# Refining a minibinder against prefoldin subunit 4

The target is prefoldin subunit 4 from Steinernema, or possibly one domain of it. Prefoldin is a chaperone complex that helps newly made proteins fold.

Target sequence: MATKKTVVTSADQAEINQFACLHMDTTEKKDELEKSASTLKSIGEAQDEMLLLDEEDMKSVPYKCGVIFIHCDEDNDEMGEMLEEDKDALESKVAELTEKISRNEKKMGDLKKVLYEKFGDNINLENNDD

Starting binder, 93 residues: SRSRAKRDFLERFVDFNTALVLKDEEAAKASKADLVEYIEENLSPDGVAKLLARMEQIEELAASGSQEGISSLLSLNHFVNMANLFGRALDAN

Predicted structure:
């Protein structure tokens, strides 16, 4: 004979609501983290491509046209600074997202234990297993 | 924002869903009214119709009283599916 709860109290409602809201927030933050990590990878690839420019290509470009020299030199330096600034900001964002996800997952784990103790098989708090 | 709208929807939906599970007729009527108003303020007529139809199915499931029916209304997937349904309807605006 099952001893698990099949009747929901108002206190149970608050716990289920909190779990669902934490799940939604965590999913959104994981999506944001994935996008930020992909962007960091792209920045690293751009920085690597800039390092692969050889000295002859850089010298060649400035001497073909005076306007090109001024434009390429200014654009290249400015692009390097922009990539580094974007990288720094994104690393900070990744750290914040990682910490928030960790806190949420701890809270969800604690709630999951409490709710399964109360409801057993009458509640399913597992994400889509696929 | 989209995320804020989905969160606001979910809070109202949880109240509605829980009132049905608790068999609290007064809370169910009040929470349904609030939820319907929110849906109508945010979605196109097609989106509203989809959400209302799903809510009617939920009402029928809760009214059946079956243990399997009630258990499905307490599942995480149920809440995720509803939030996603609202989000898709919102995107279609």
């Amino acid at each position: 004979m099952a001893t698990k709860k099949t009747v929901v109290t108002s206190a149970d409602q608050a716990e289920i609501n909190q779990f669902a809201c934490l799940h939604m927030d965590t999913t959104e933050k994981k999506d944001e983290l994935e996008k930020s990590a992909s962007t960091l990878k792209s920045i690293g690839e751009a920085q690597d491509e800039m390092l692969l420019l050889d000295e002859e290509d850089m010298k060649s470009v400035p001497y073909k046209c005076g306007v090109i020299f001024i434009h390429c030199d200014e654009d290249n330096d400015e692009m390097g600074e922009m990539l580094e600034e974007d990288k720094d900001a994104l690393e900070s964002k990744v750290a914040e997202l990682t910490e928030k996800i960790s806190r949420n997952e701890k809270k969800m784990g604690d709630l999951k234990k409490v709710l399964y103790e109360k409801f057993g098989d009458n509640i399913n708090l597992e994400n889509n297993d696929d | 924002s989209r995320s804020r709208a989905k969160r606001d929807f979910l809070e109202r939906f949880v109240d509605f869903n829980t009132a049905l599970v608790l068999k609290d007729e007064e809370a169910a009527k009040a929470s349904k009214a609030d939820l319907v108003e929110y849906i109508e303020e945010n979605l196109s007529p097609d989106g509203v119709a989809k959400l209302l139809a799903r809510m009617e199915q939920i009402e029928e499931l809760a009214a059946s009283g079956s243990q399997e029916g009630i258990s499905s209304l307490l599942s995480l997937n149920h809440f995720v599916n509803m939030a996603n349904l609202f989000g898709r309807a919102l995107d279609a605006n």

The site combines a helical stretch of the target, from Ser10 to Glu28, with loop residues Thr6, Val8, Thr9 and Asn122 to Asn128. The binder faces it with helices 1, 4 and 5. All structures and outcomes here are computational predictions, not measurements.

Each mutant is compared with the parent, the best design so far. Mutations always refer to binder residues.

## 1. Asp46Glu

Asp46, in helix 3, makes no lasting contact with the target. Swapping in glutamate is predicted to leave an equally good binder, so the parent stays. Glu46 keeps the same charge and also stays clear of the target.

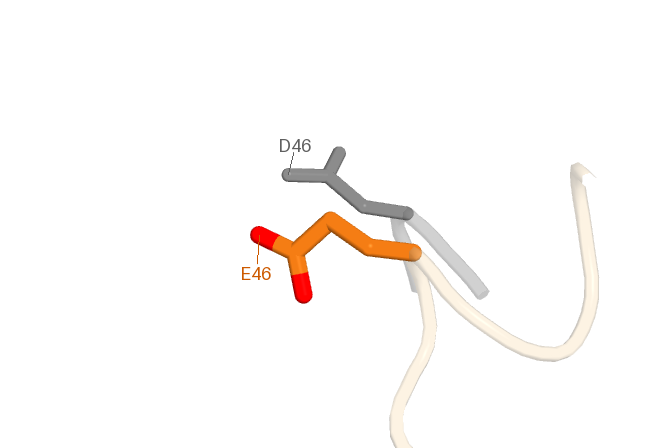
Asp46Glu, with the old side chain gray and the new one orange; target residues, blue in close-ups, are too distant to appear. Each close-up shows one of several predicted models, with close polar atoms joined by dashes; the text counts only contacts that most of the models share.

## 2. Gly69Ala

Gly69, in helix 4, has no persistent contact with the target. Gly69Ala appears to improve predicted binding, and this mutant becomes the parent.

Ala69 makes no contact either, but helix 1 gains some: Val14 meets target Ile16, and Glu11 and Asp15 form backbone-mediated hydrogen bonds with target Asn17 and Gln13, respectively. Alanine favors helices more than glycine does, so it may act by steadying the binder's fold.

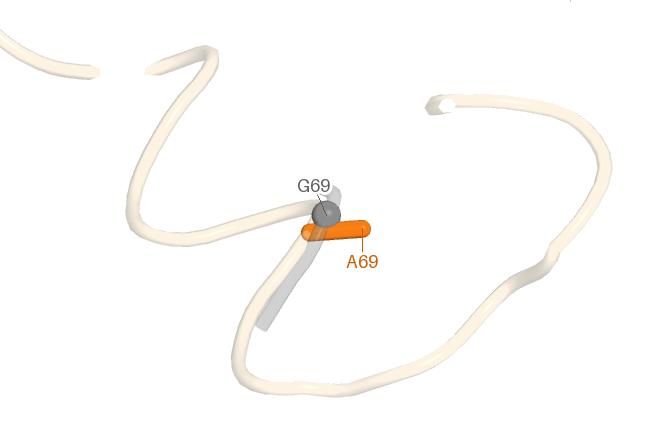
Gly69Ala, with no target residue near enough to show.

## 3. Ala19Tyr, Ser75Ala and Phe79Leu

Ala19 in helix 1 grazes target Gln13, and Ser75, in the loop before helix 5, grazes target Asn124. Phe79 in helix 5 rests against target Ile16 and Ala20. Under these three mutations, predicted binding is worse, and the parent stays.

The mutant cannot be placed reliably on the target. Added bulk at 19, a lost hydroxyl at 75 or a lost ring at 79 could each contribute.

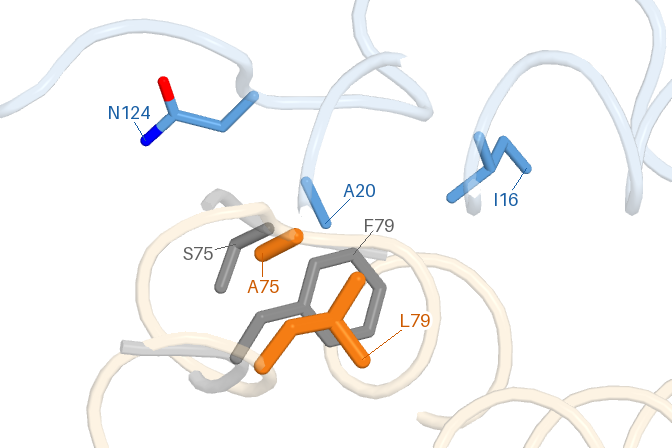
Phe79Leu and Ser75Ala, with target Ile16, Ala20 and Asn124.

## 4. Ser3Val, Lys6Ser and Glu11Gly

In helix 1, Ser3 brushes target Glu28 and Lys6 lies against target Met24. Glu11 touches target Cys21 and has a backbone-mediated hydrogen bond with target Asn17. The computed call for the trio is far worse, so none is kept.

No dependable bound structure emerges. All three replacements favor helices less than lysine or glutamate, so helix 1 may loosen, but no single mutation can be blamed.

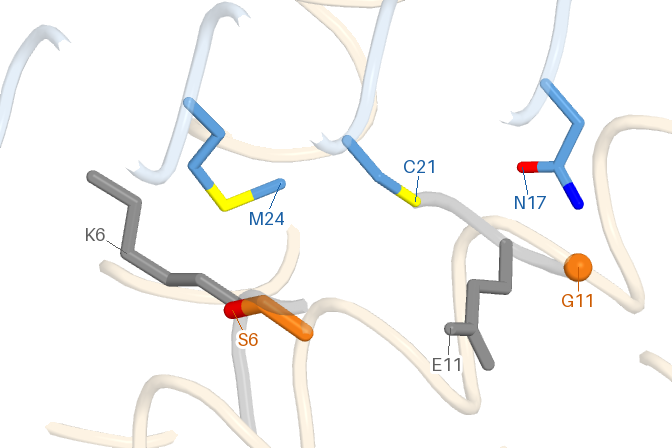
Glu11Gly and Lys6Ser, with target Asn17, Cys21 and Met24.

## 5. Ser3Asn, Glu11Pro and Val14Leu

Ser3 and Glu11 have the contacts just described, while Val14, also in helix 1, touches target Ile16 and Asn17. Together these mutations improve predicted binding, and all three enter the parent.

Asn3 settles against target Glu28, Leu14 covers target Asn17 and Ala20, and Pro11 has no lasting contact. Thr18 and Ser71 gain hydrogen bonds to target Asn17 and the backbone of target Asn122, respectively, and Leu22 reaches target Ser10. Meanwhile, Asp15 loses its hydrogen bonds and Leu10 leaves target Ala20. Helix 1 may be seated better, although proline usually strains a helix, and the credit belongs to the set.

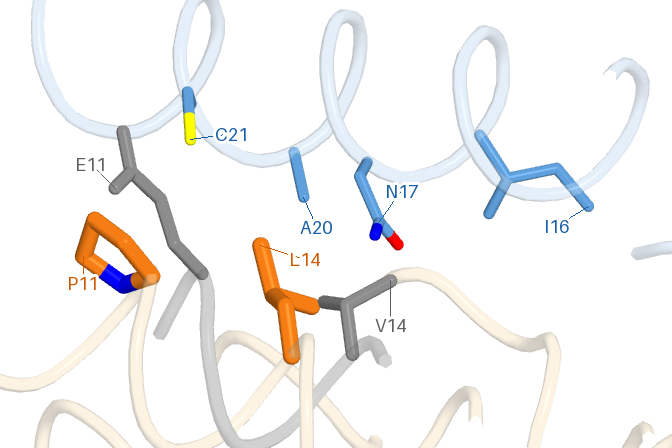
Val14Leu and Glu11Pro, with target Ile16, Asn17, Ala20 and Cys21.

## 6. Leu22Glu

Leu22, in helix 1, lies across target Val8, Thr9 and Ser10. If the binder takes on glutamate here, its engagement is expected to be impaired, so leucine stays.

Glu22 touches only target Val8. Other contacts shift: Asp15 gains a hydrogen bond to target Gln13, but Thr18 loses its bond to target Asn17, and Leu14 and Val21 leave target Ala20 and Val8. In this parent, the carboxylate finds no hydrogen-bond partner, which may leave the lost packing uncompensated.

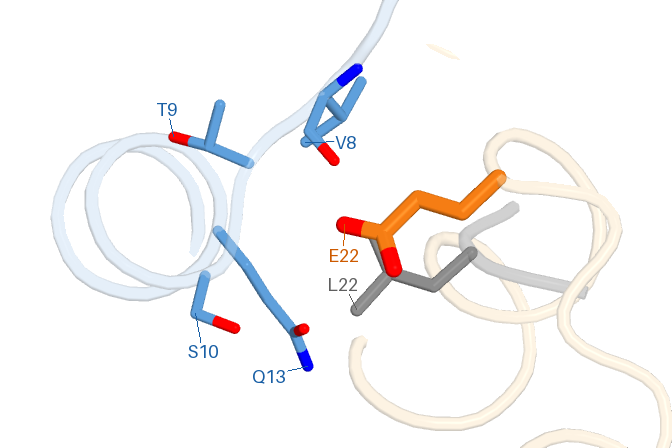
Leu22Glu, with target Val8, Thr9, Ser10 and Gln13.

## 7. Phe79Ile

Phe79 sits against target Ile16 and Ala20. Swapping in isoleucine is predicted to leave about as good a binder, and the parent is unchanged.

Ile79 keeps only target Ala20, while Leu76 and Ala83 pick up target Ala20 and Met24. Leu14 loses target Ala20, and Asn77 loses a hydrogen bond to target Asn128. The trade seems even, suggesting that an aromatic ring is optional here.

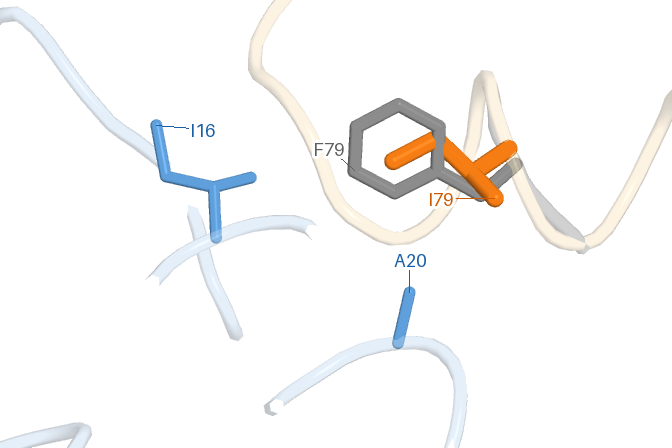
Phe79Ile, with target Ile16 and Ala20.

## 8. Thr18Ser

Thr18, in helix 1, touches target Gln13 and hydrogen-bonds to target Asn17. Thr18Ser appears to improve computed binding and is carried forward.

Ser18 retains those contacts and adds a hydrogen bond to target Gln13. Dropping the methyl group may free the hydroxyl to reach both amides. The gain comes even though Gln67 loses its hydrogen bond to target Asn122 and Leu74 leaves target Val8.

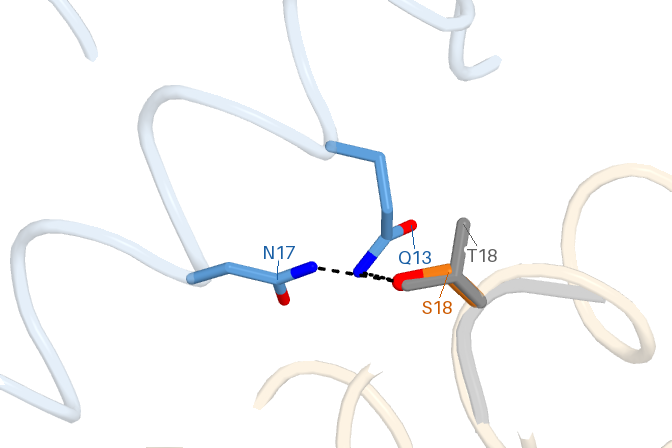
Thr18Ser, with target Gln13 and Asn17.

## 9. Glu37Ala

Glu37, in helix 2, does not engage the target. Under Glu37Ala, predicted binding is essentially unaffected, and the parent stands. Ala37 makes no contact either, so this charge probably matters little to the interface.

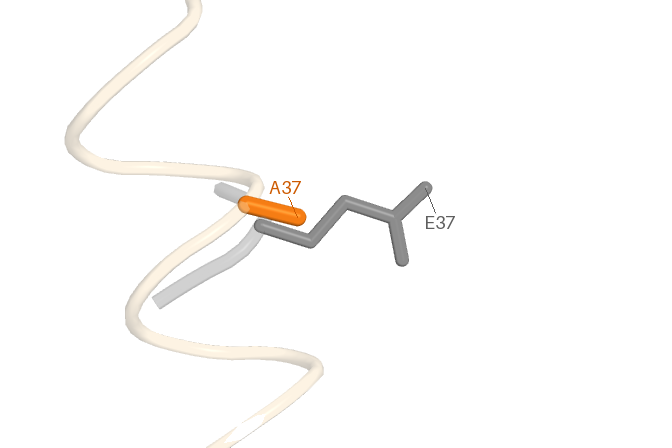
Glu37Ala, with no target residue in range.

## 10. Arg7Gly

Arg7, in helix 1, forms a salt bridge with target Glu28. The computed call for Arg7Gly is no real difference, and arginine stays.

Gly7 offers nothing in place of the bridge. Ion pairs at the edge of an interface compete with water, which may explain why this one is dispensable.

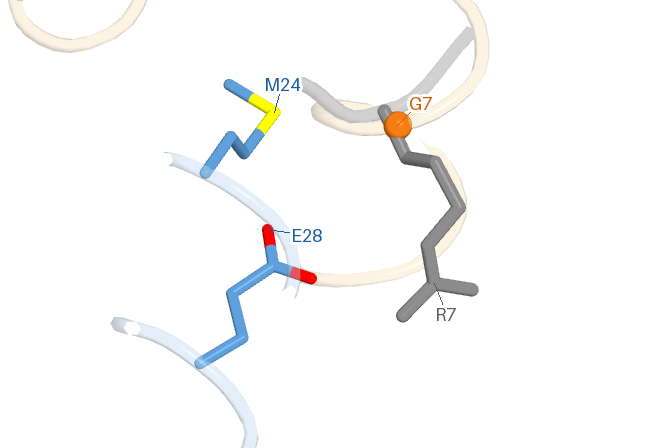
Arg7Gly, with target Met24 and Glu28.

## 11. Lys6Ile

Lys6 leans against target Met24. Lys6Ile has little effect on predicted binding and is not adopted. Ile6 only skims the methionine, but Arg7 now lies against it, perhaps making up the difference.

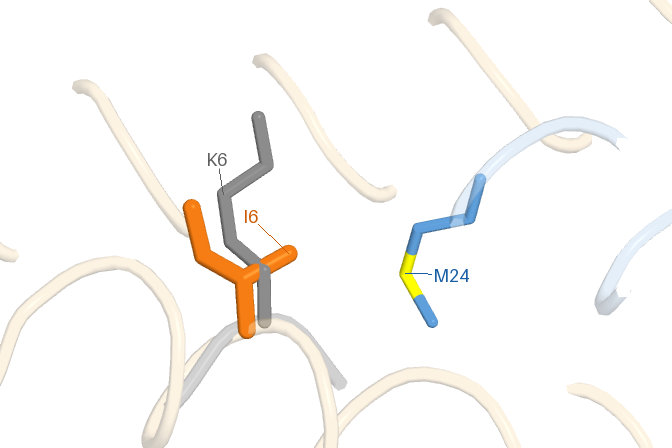
Lys6Ile, with target Met24.

## 12. Asn3Met, Leu14Tyr and Ile70Arg

Asn3 touches target Glu28, Leu14 covers target Asn17 and Ala20, and Ile70 in helix 4 brushes target Val8. If the binder takes on all three mutations, its modelled engagement is severely impaired, so the parent stays.

The complex has no reliable predicted arrangement. Tyrosine may crowd the target helix, or arginine may disrupt nonpolar packing, but these effects are not separated.

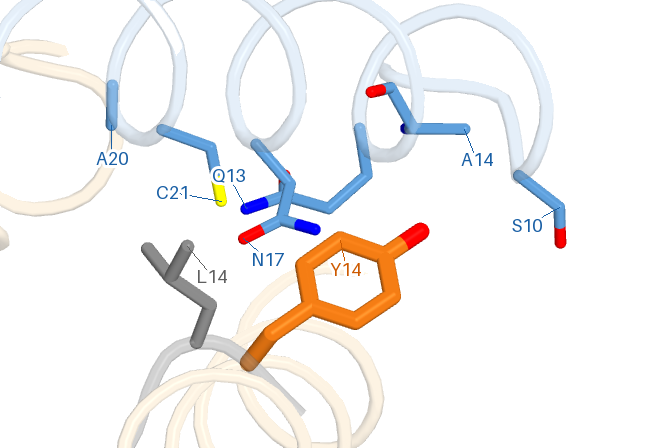
Leu14Tyr, with target Ser10, Gln13, Ala14, Asn17, Ala20 and Cys21.

## 13. Ser75Arg

Ser75 makes only glancing contact with target Asn124. Swapping in arginine is predicted to leave a much weaker binder, and serine is retained.

With this one mutation, the binder no longer has a well-defined position on the target. A long, charged side chain may not fit where the two loops meet.

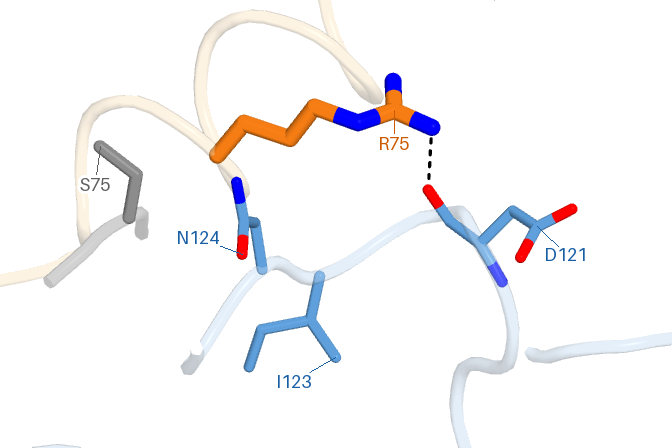
Ser75Arg, with target Asp121, Ile123 and Asn124.

## 14. Leu76Phe

Leu76, in helix 5, nestles among target Phe19, His23, Leu125 and Asn127, and its backbone hydrogen-bonds to that of target Asn124. Leu76Phe appears to impair predicted binding greatly and is set aside.

Phe76 keeps all the same partners, so the contacts do not explain the loss. The larger, rigid ring may simply fit less comfortably.

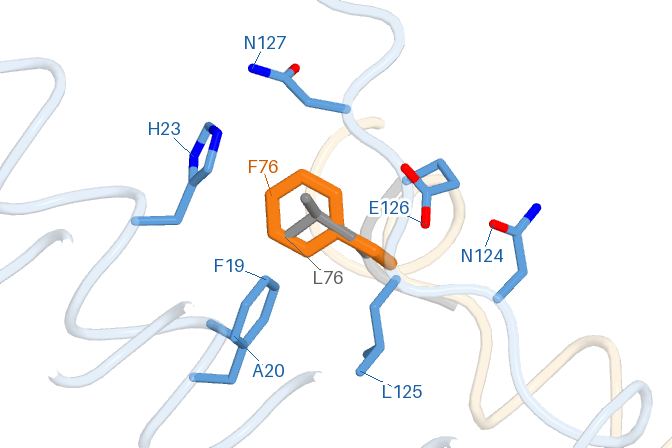
Leu76Phe, with target Phe19, Ala20, His23 and Asn124 to Asn127.

## 15. Leu74Trp

Leu74, in helix 4, rests against target Ile16. Under Leu74Trp, predicted binding is far worse, and the parent is kept.

Trp74 reaches target Val8, Phe119 and Ile123 as well as Ile16. Leu10 and Leu22 take up target Ala20 and Val8 as Leu14 and Val21 leave them, and Ser18 loses its hydrogen bond to target Asn17. The bulky indole may gain its contacts by pushing helix 1 out of place.

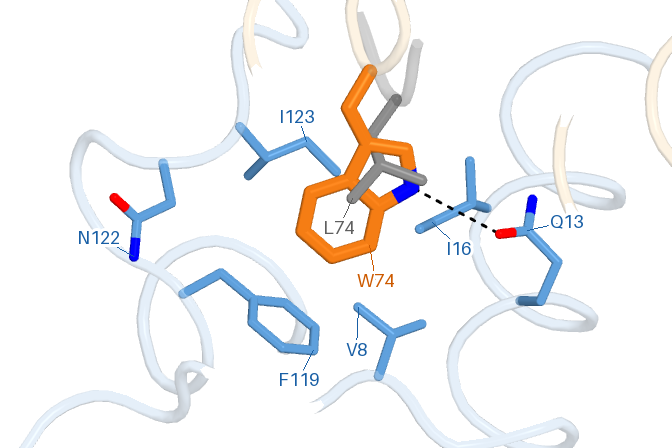
Leu74Trp, with target Val8, Gln13, Ile16, Phe119, Asn122 and Ile123.

## 16. Leu22Glu

This mutation returns in a parent that carries Ser18, where Leu22 touches target Thr9 and Ser10. The computed call is no appreciable difference, so leucine remains.

Glu22 now hydrogen-bonds to target Ser10 and lies against it and target Gln13. Unlike in mutant 6, the carboxylate has a partner, and the leucine has no contact with target Val8 to lose. The cost of a mutation seems to depend on its neighbors.

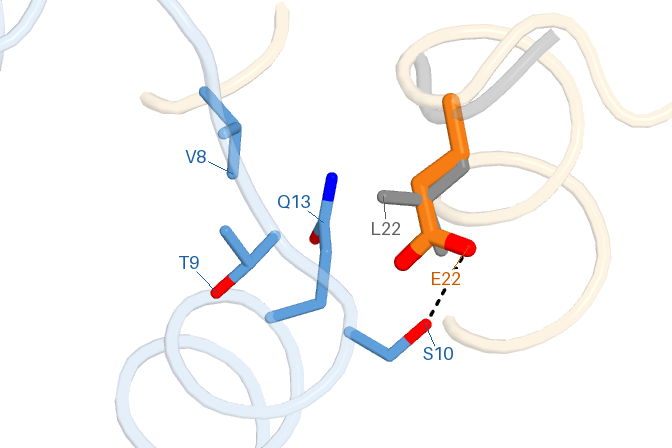
Leu22Glu, with target Val8, Thr9, Ser10 and Gln13.

## 17. Ser75Thr

Ser75 lightly touches target Asn124. Ser75Thr weakens predicted binding, and the parent stays.

Thr75 presses more closely on the asparagine, and Leu22 gains target Val8, but Leu74 loses target Ile16. Together with the arginine result, this suggests that the loop has little room for anything larger than serine.

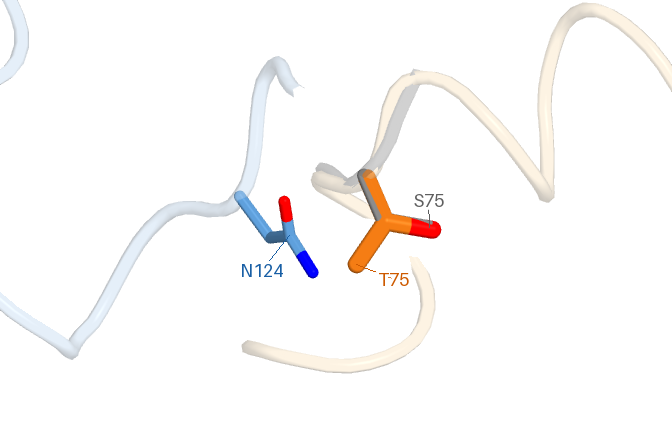
Ser75Thr, with target Asn124.

## What this target wants from a binder

The best design is mutant 8, which carries Ser3Asn, Glu11Pro, Val14Leu, Thr18Ser and Gly69Ala. It is predicted to bind far better than the starting design, and its interface is modelled with confidence.

Final binder: SRNRAKRDFLPRFLDFNSALVLKDEEAAKASKADLVEYIEENLSPDGVAKLLARMEQIEELAASGSQEAISSLLSLNHFVNMANLFGRALDAN

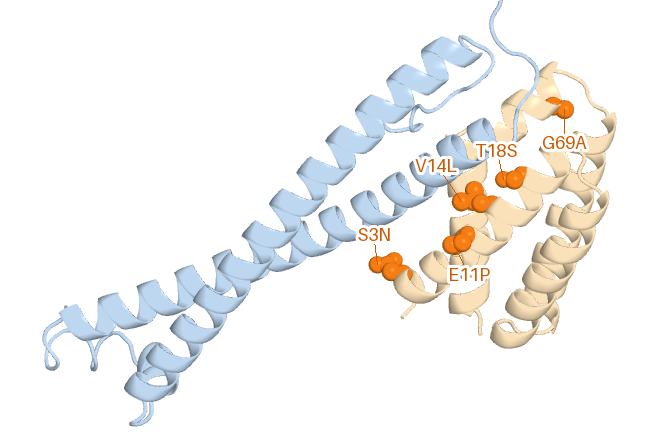
The final complex, with the target pale blue, the binder pale orange and side chains that differ from the start as orange spheres.

The predictions favor a nonpolar center of moderately sized side chains. Binder Leu76 fits among target Phe19, His23, Leu125 and Asn127, and binder Leu74 meets target Ile16. Phenylalanine or isoleucine at binder position 79 covers target Ala20. Binder Leu10 and Leu14, the latter introduced as part of a set, line the target helix from Asn17 to Met24.

Around that center, the models favor serine at binder position 18, bonding to target Gln13 and Asn17, and serine at 75. Binder Ser71, Leu76 and Asn77 hold the target's loop through hydrogen bonds to its backbone. Away from the interface, alanine is preferred to glycine at 69.

Binder positions 6, 7, 37 and 46 tolerate the single substitutions tried, while 22 accepts glutamate only in the Ser18 parent. The predictions chiefly warn against added bulk at binder positions 74, 75 and 76, even when the larger side chain touches more of the target.